Client: The target is large ribosomal subunit protein bL21 from the Microgenomates group: MKYAIIATSGTQYKIEENQIITVDKLEGEKDSTGKITSILLVVDDDKIEIGNPTVKNATVEYQIINQYQGDKVRVSKFKAKSRYRKTMGFRAQLTDIKIIKINL

The starting nanobody, numbered sequentially along its chain, is: QVQLQESGGGLVQAGGSLTLSCAVSGLTSSTYIIGWFRQAPGKEREFVAAIRWRGGFKYYTDSVKGRFTISRDNAKNTVFLQMNSLKPEDTAVYYCAAIPRGRHHNIMLEDAYNYWGQGTQVTVSS

Folding the sequences together gives this model.
Amino acid sequence: MKYAIIATSGTQYKIEENQIITVDKLEGEKDSTGKITSILLVVDDDKIEIGNPTVKNATVEYQIINQYQGDKVRVSKFKAKSRYRKTMGFRAQLTDIKIIKINL
Amino acid sequence: QVQLQESGGGLVQAGGSLTLSCAVSGLTSSTYIIGWFRQAPGKEREFVAAIRWRGGFKYYTDSVKGRFTISRDNAKNTVFLQMNSLKPEDTAVYYCAAIPRGRHHNIMLEDAYNYWGQGTQVTVSS
Repeated sequence: MKYAIIATSGTQYKIEENQIITVDKLEGEKDSTGKITSILLVVDDDKIEIGNPTVKNATVEYQIINQYQGDKVRVSKFKAKSRYRKTMGFRAQLTDIKIIKINL
Repeated sequence: QVQLQESGGGLVQAGGSLTLSCAVSGLTSSTYIIGWFRQAPGKEREFVAAIRWRGGFKYYTDSVKGRFTISRDNAKNTVFLQMNSLKPEDTAVYYCAAIPRGRHHNIMLEDAYNYWGQGTQVTVSS
């Protein structure tokens, strides 16, 4: 059994190879690849590597599956002395990645 | 309130085809995900396929790739799973499930899905 706990975008994920996770935007086009190095734990059968705070030299390779936007959220802005109020729209930028390989 | 209702299960011979439907209501986020899971007798429930409402992006487990197609009908708020070239190992109860906001999740894990249908039996005879 092989899995890792990774940290990205302020969130932790338990992942195995070939799984798909949705994270905050990662740069790259669909089908491009990348690496996550913020690995908190790796379990590979009998081998357990616990990070302090991260597992040294461990990486998780991924492939970008999709880039998309989340729901629109209204953001309000107020400037005190001008009595100015501004409401702006914001959408989270999100990426689906497929976990290709967990490297120790 | 989110509701999911599966239909279209049944008995089919190996090599045959079947279409499952999932009627969806109560989801307001454009980033919601509808997934199909299946559970064979004595097995854990496993991911089959998913479709993201925004953009219509589709995801499949390897064992069904090329044989199953997930799709949606926007006007009817319905998600379909077209199952072709069915094998006895595809025999299971098939569940429709939803992630109401599809971010910061592992979409292949059942724990990511907050809403579930009651399931529909698919039986593939040899």

Consultant: All structures and outcomes here come from computation, not experiment.

Client: What is the net effect on binding of S29Y, R52E and G102A together?

Consultant: A predicted net loss, with no reliable pose. In the starting binder, Ser29 hydrogen-bonds to target Asp71, while Arg52 hydrogen-bonds to Thr22 and Tyr68 and forms a salt bridge with Asp96. Glutamate could repel Asp96, but no single change can be blamed.

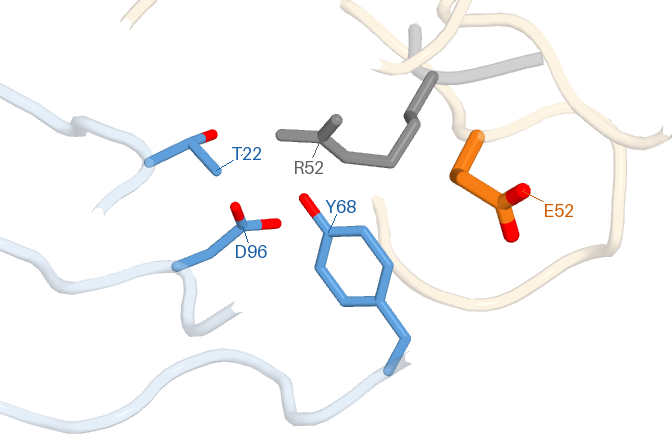
R52E beside target Thr22, Tyr68 and Asp96, with the old side chain gray, the new one orange and target residues blue. Only one of the repeated predictions is pictured each time, with dashes for its possible hydrogen bonds; a bond that most other predictions lack is treated as absent in the text.

Client: Predict the outcome of T31I on complex formation.

Consultant: It is predicted to be disfavoured. Thr31 in CDR1 rests against target Gly70, and the variant finds no dependable placement. That contact alone doesn't explain why.

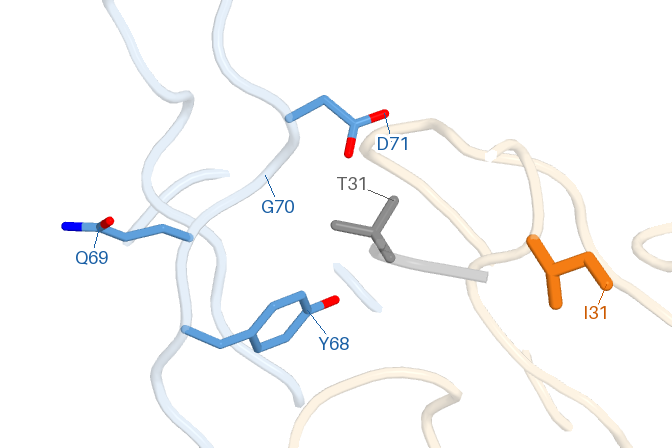
T31I overlaid on the earlier pose, near target Gly70 and Asp71.

Client: After Y59S, does the binder attach better?

Consultant: No, it is expected to attach less well, and its position becomes uncertain. Tyr59 in CDR2 lies against target Ile20, Ile65 and Asp96 and hydrogen-bonds to Asn66 and Asp96. Serine is probably too short to do either job.

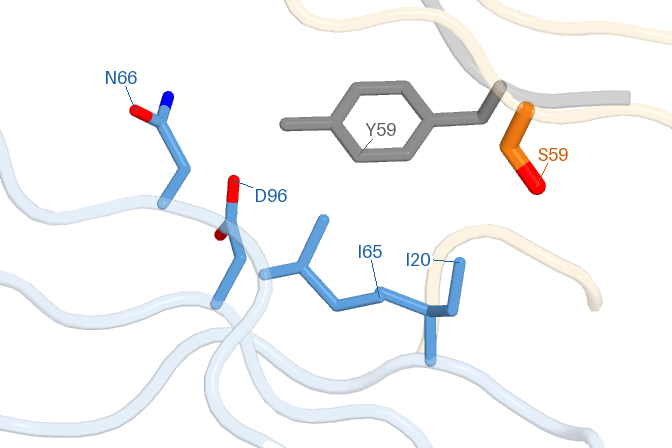
Y59S with target Ile20, Ile65, Asn66 and Asp96.

Client: Does binding get worse or better with R103Y?

Consultant: Worse, the predictions say. Arg103 in CDR3 leans on target Leu94, and no convincing complex emerges with tyrosine. A rigid ring may fit less well than a flexible chain.

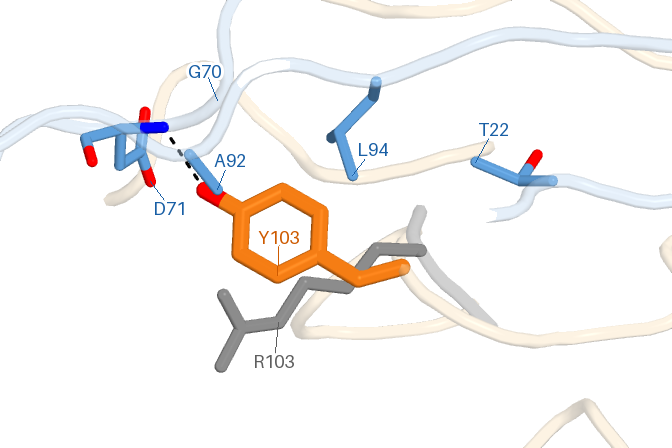
R103Y with target Ala92 and Leu94.

Client: True or false: N106W would outperform the current lead.

Consultant: False, it is predicted to underperform, without a settled pose. Asn106 in CDR3 hydrogen-bonds to target Gln19 and the Lys14 backbone and touches Ile21. Tryptophan is probably too bulky for this polar niche.

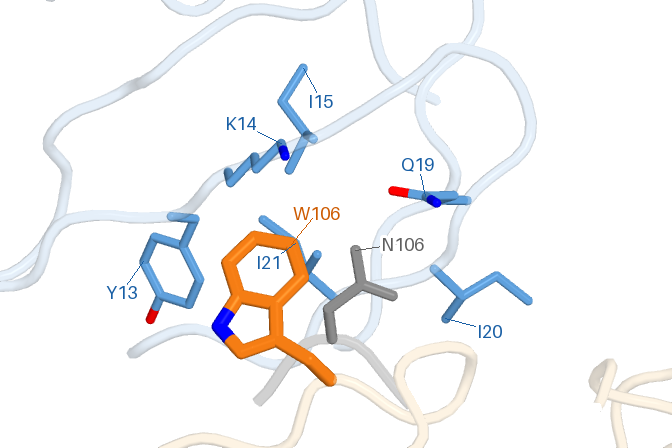
N106W overlaid on the earlier pose, near target Lys14, Gln19 and Ile21.

Client: Hypothetically, would R54D make binding worse or better?

Consultant: Worse, as modelled. Arg54 in CDR2 sits near target Arg91, so reversing its charge might seem helpful, yet the variant docks unreliably. The starting contacts offer no explanation.

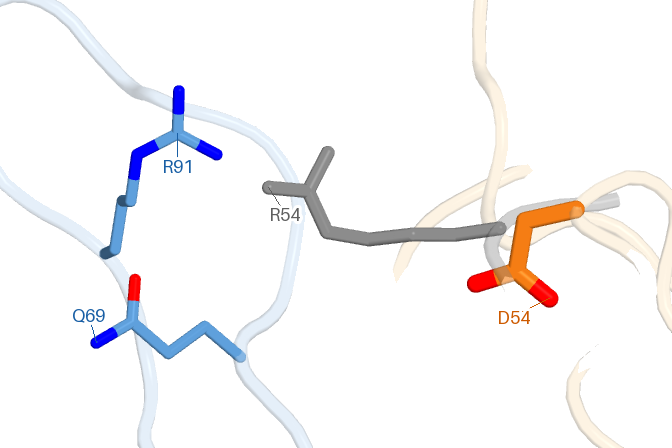
R54D with target Gln69 and Arg91.

Client: What is the net effect of L109F?

Consultant: A computed net loss, with no trustworthy pose. Leu109 only grazes target Lys14 and Gln19, so the cause is unclear, though a ring might disturb CDR3's shape.

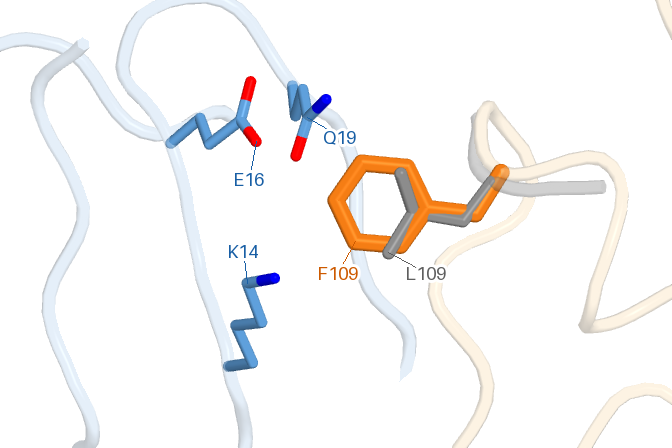
L109F with target Lys14, Glu16 and Gln19.

Client: Predict how T31I, Y32T and G55L together affect complex formation.

Consultant: It is predicted to be favoured, and this becomes the current lead. Binder positions 32 and 55 had no steady contacts; now Thr32 hydrogen-bonds to target Asp71 and Leu55 covers Tyr68. Ile31 has no lasting contact, and Ser29 releases Asp71. Arg54 gains a salt bridge to Asp71 and hydrogen bonds to the Gln69 and Gly70 backbone. The credit is collective, and T31I, unfavourable alone, comes along.

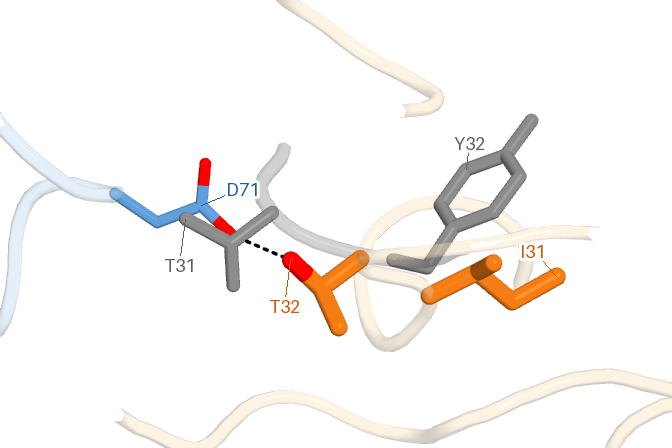
T31I and Y32T near target Asp71, with the old binder overlaid on the new pose.

Client: After F57P, Y59F and H105R, does it attach better?

Consultant: No, it is expected to attach far less well, with no credible pose. In the current lead, Phe57 lies against target Asn66 and Tyr68, Tyr59 hydrogen-bonds to Asp96, and His105 bonds to Thr22. Losing a ring, losing a hydroxyl or adding a charge could each contribute.

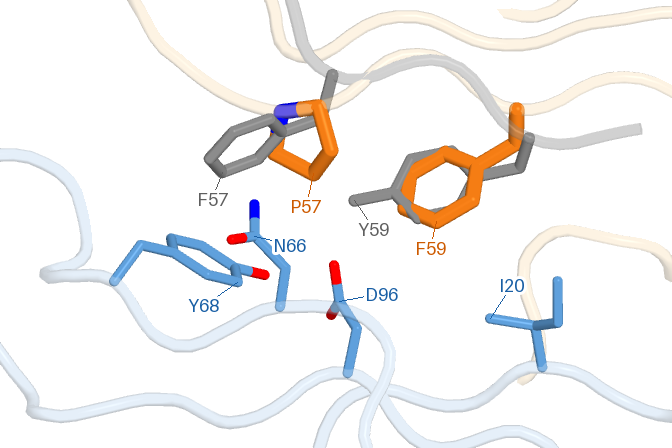
Y59F and F57P with target Ile20, Asn66, Tyr68 and Asp96.

Client: Is binding worse or better with T32V?

Consultant: Most likely neither, by prediction, so Thr32 stays. Valine loses the hydrogen bond to target Asp71 and only brushes it. Binder Arg54 settles against Asp71, while Arg101 loses its bond to the Lys72 backbone. The threonine hydroxyl seems dispensable.

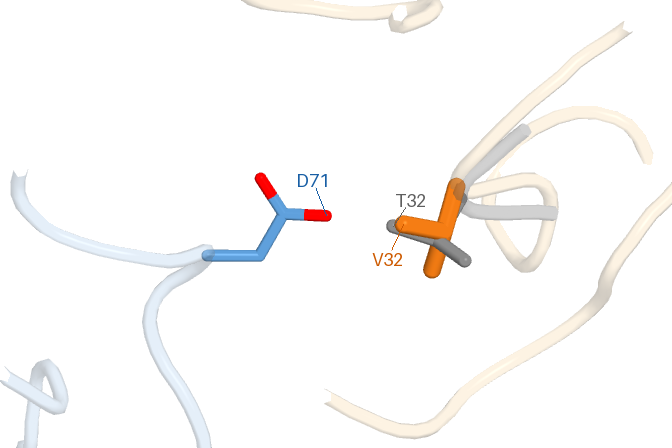
T32V beside target Asp71.

Client: True or false: Y59H would outperform the current lead.

Consultant: False, it is predicted to underperform. Histidine still touches target Ile20 but loses tyrosine's contact and hydrogen bond with Asp96, presumably for lack of reach. A new bond from binder His104 to target Thr11 doesn't compensate.

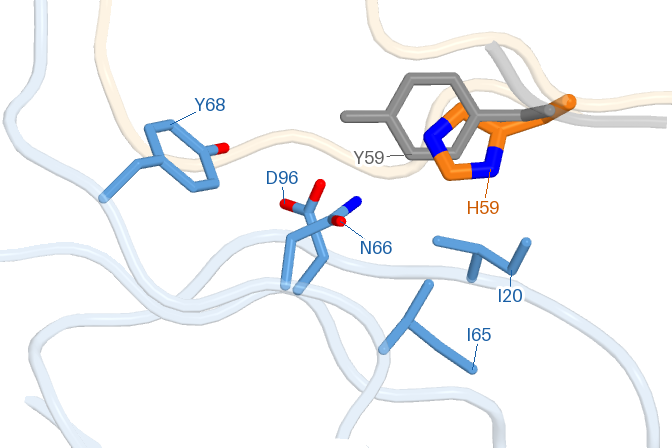
Y59H with target Ile20, Asn66 and Asp96.

Client: Would T28I make binding worse or better?

Consultant: Better, as computed, so it joins the current lead. Neither residue at this CDR1 position steadily touches the target, and binder Ile107 loses its packing against target Ile20. The contacts don't account for the gain.

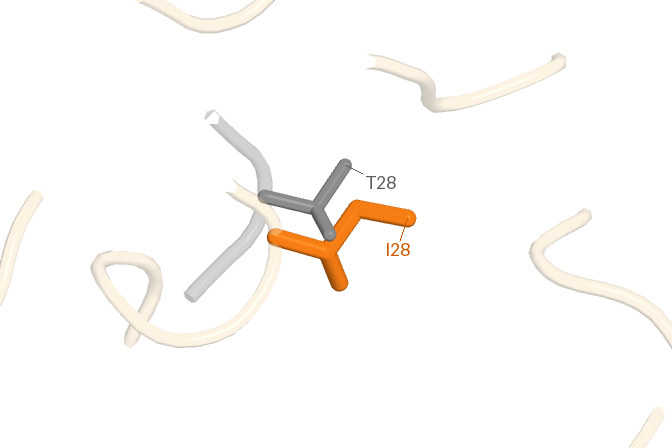
T28I, with no target residue close enough to draw.

Client: What is the net effect of F57S?

Consultant: A large predicted loss. Serine hydrogen-bonds to target Asn66, and binder Tyr59 picks up target Ile65, but the ring that covered Asn66 and Tyr68 is gone. Covering that surface appears to matter more than a polar bond.

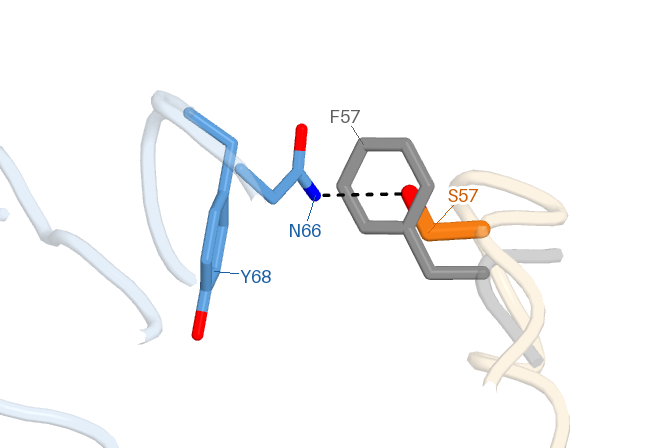
F57S with target Asn66 and Tyr68.

Client: Predict the outcome of R103G on complex formation.

Consultant: It is predicted to be disfavoured. In the current lead, Arg103 forms a salt bridge with target Asp24 and touches Ala92. Glycine keeps neither and may loosen the loop, although binder Tyr59 regains its bond to target Asn66.

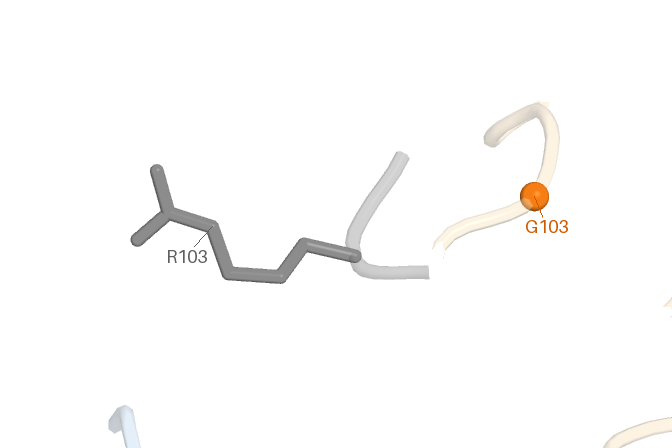
R103G, with the old binder overlaid on the new pose and no target residue near enough to draw.

Client: After Y59S, this time on the current lead, does it attach better?

Consultant: No, it is expected to attach far less well, again with an uncertain placement. The accumulated changes apparently cannot replace Tyr59's hold on target Ile20 and Asp96.

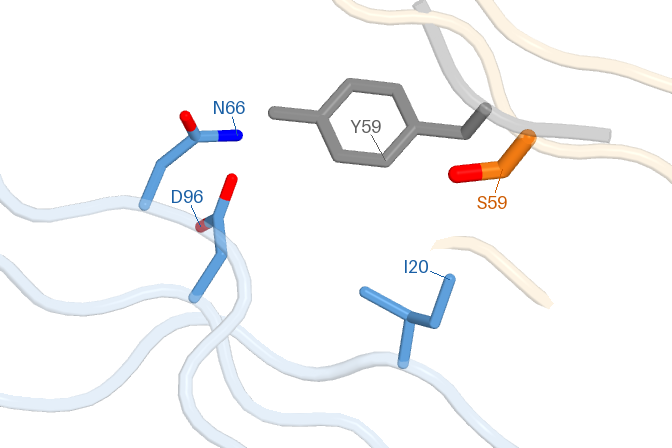
Y59S with target Ile20, Asn66 and Asp96.

Client: Does binding get worse or better with H105Y?

Consultant: Far better, by prediction, and it is carried forward. Tyrosine keeps the backbone-to-backbone hydrogen bond with target Thr22 and still rests against it, while giving up histidine's other bond there. Binder His104 gains contact with target Ser9, Asn106 bonds to the Lys14 backbone, and Arg103 loses its Asp24 salt bridge. The larger ring may seat CDR3 better along this strand.

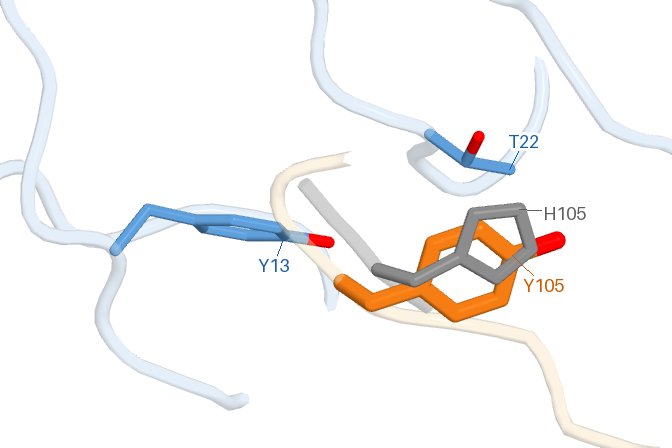
H105Y with target Tyr13 and Thr22.

Client: True or false: F57Y, Y59I and Y105F together would outperform the current lead.

Consultant: False, they are predicted to underperform badly, leaving no reliable pose. Phe57, against target Tyr68, gains a hydroxyl, and Tyr105, against Thr22, loses one. Ile59 cannot supply tyrosine's hydrogen bond to Asp96, which makes it a suspect, but the effects can't be separated.

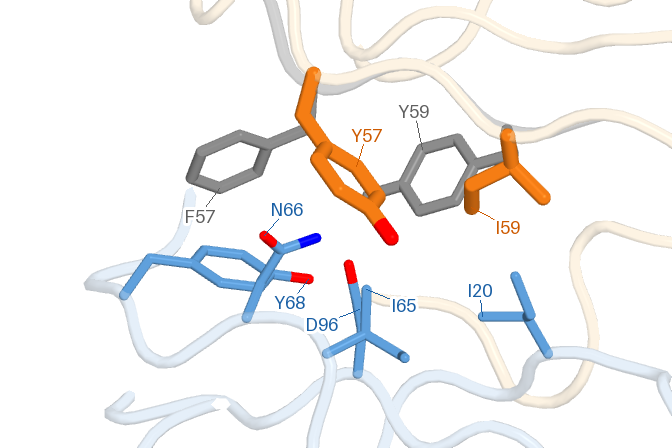
F57Y and Y59I overlaid on the earlier pose, near target Ile20, Asn66, Tyr68 and Asp96.

Client: Would L55Y make binding worse or better?

Consultant: Worse, as modelled. Tyrosine keeps leucine's contact with target Tyr68, and also touches Gln69 and hydrogen-bonds to its backbone. However, binder Arg54 loses its Asp71 salt bridge and Gly70 backbone bond, suggesting that the ring displaces a more valuable neighbour.

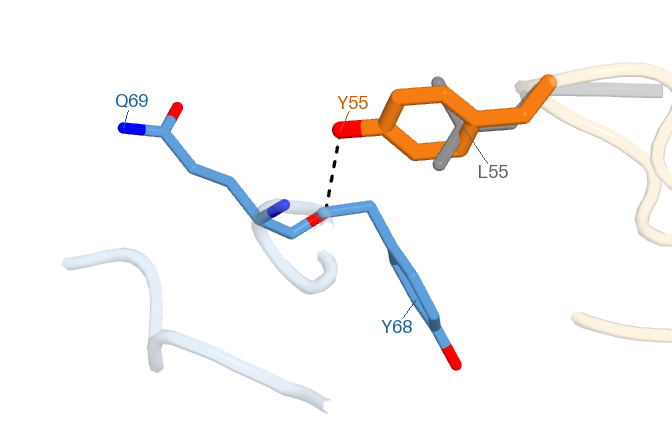
L55Y with target Tyr68 and Gln69.

Client: Which design comes out best?

Consultant: The one carrying T28I, T31I, Y32T, G55L and H105Y, with a confidently modelled interface and far better predicted binding than the start: QVQLQESGGGLVQAGGSLTLSCAVSGLISSITIIGWFRQAPGKEREFVAAIRWRLGFKYYTDSVKGRFTISRDNAKNTVFLQMNSLKPEDTAVYYCAAIPRGRHYNIMLEDAYNYWGQGTQVTVSS

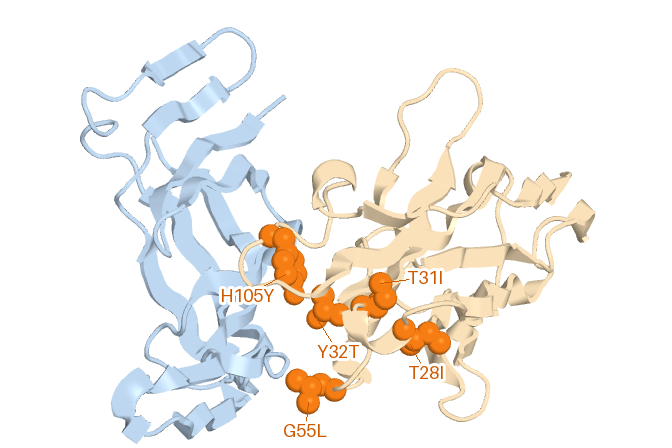
The final complex, with the target pale blue, the binder pale orange and the changed side chains as orange spheres.

Client: What does this target want from a binder?

Consultant: The predictions favour a CDR3 that pairs with a target strand, through backbone bonds from Tyr105 to Thr22 and Ile107 to Ile20. They prefer tyrosine to histidine at binder position 105, small polar Asn106 by target Gln19, and flexible Arg103 against Ala92 and Leu94. His104, never varied, bonds to target Asp24.

In CDR2, they favour Phe57's ring and Leu55's moderate bulk over target Tyr68, and Tyr59 spanning Ile20 and Asp96. Arg52 and Arg54 supply positive charge for target Asp96 and Asp71, while either threonine or valine serves at binder position 32.

They argue against shortening side chains 57 or 59, making 54 acidic, or adding rings at 55, 103, 106 or 109. An extra hydrogen bond seems a poor trade when it costs aromatic packing or a neighbour's salt bridge.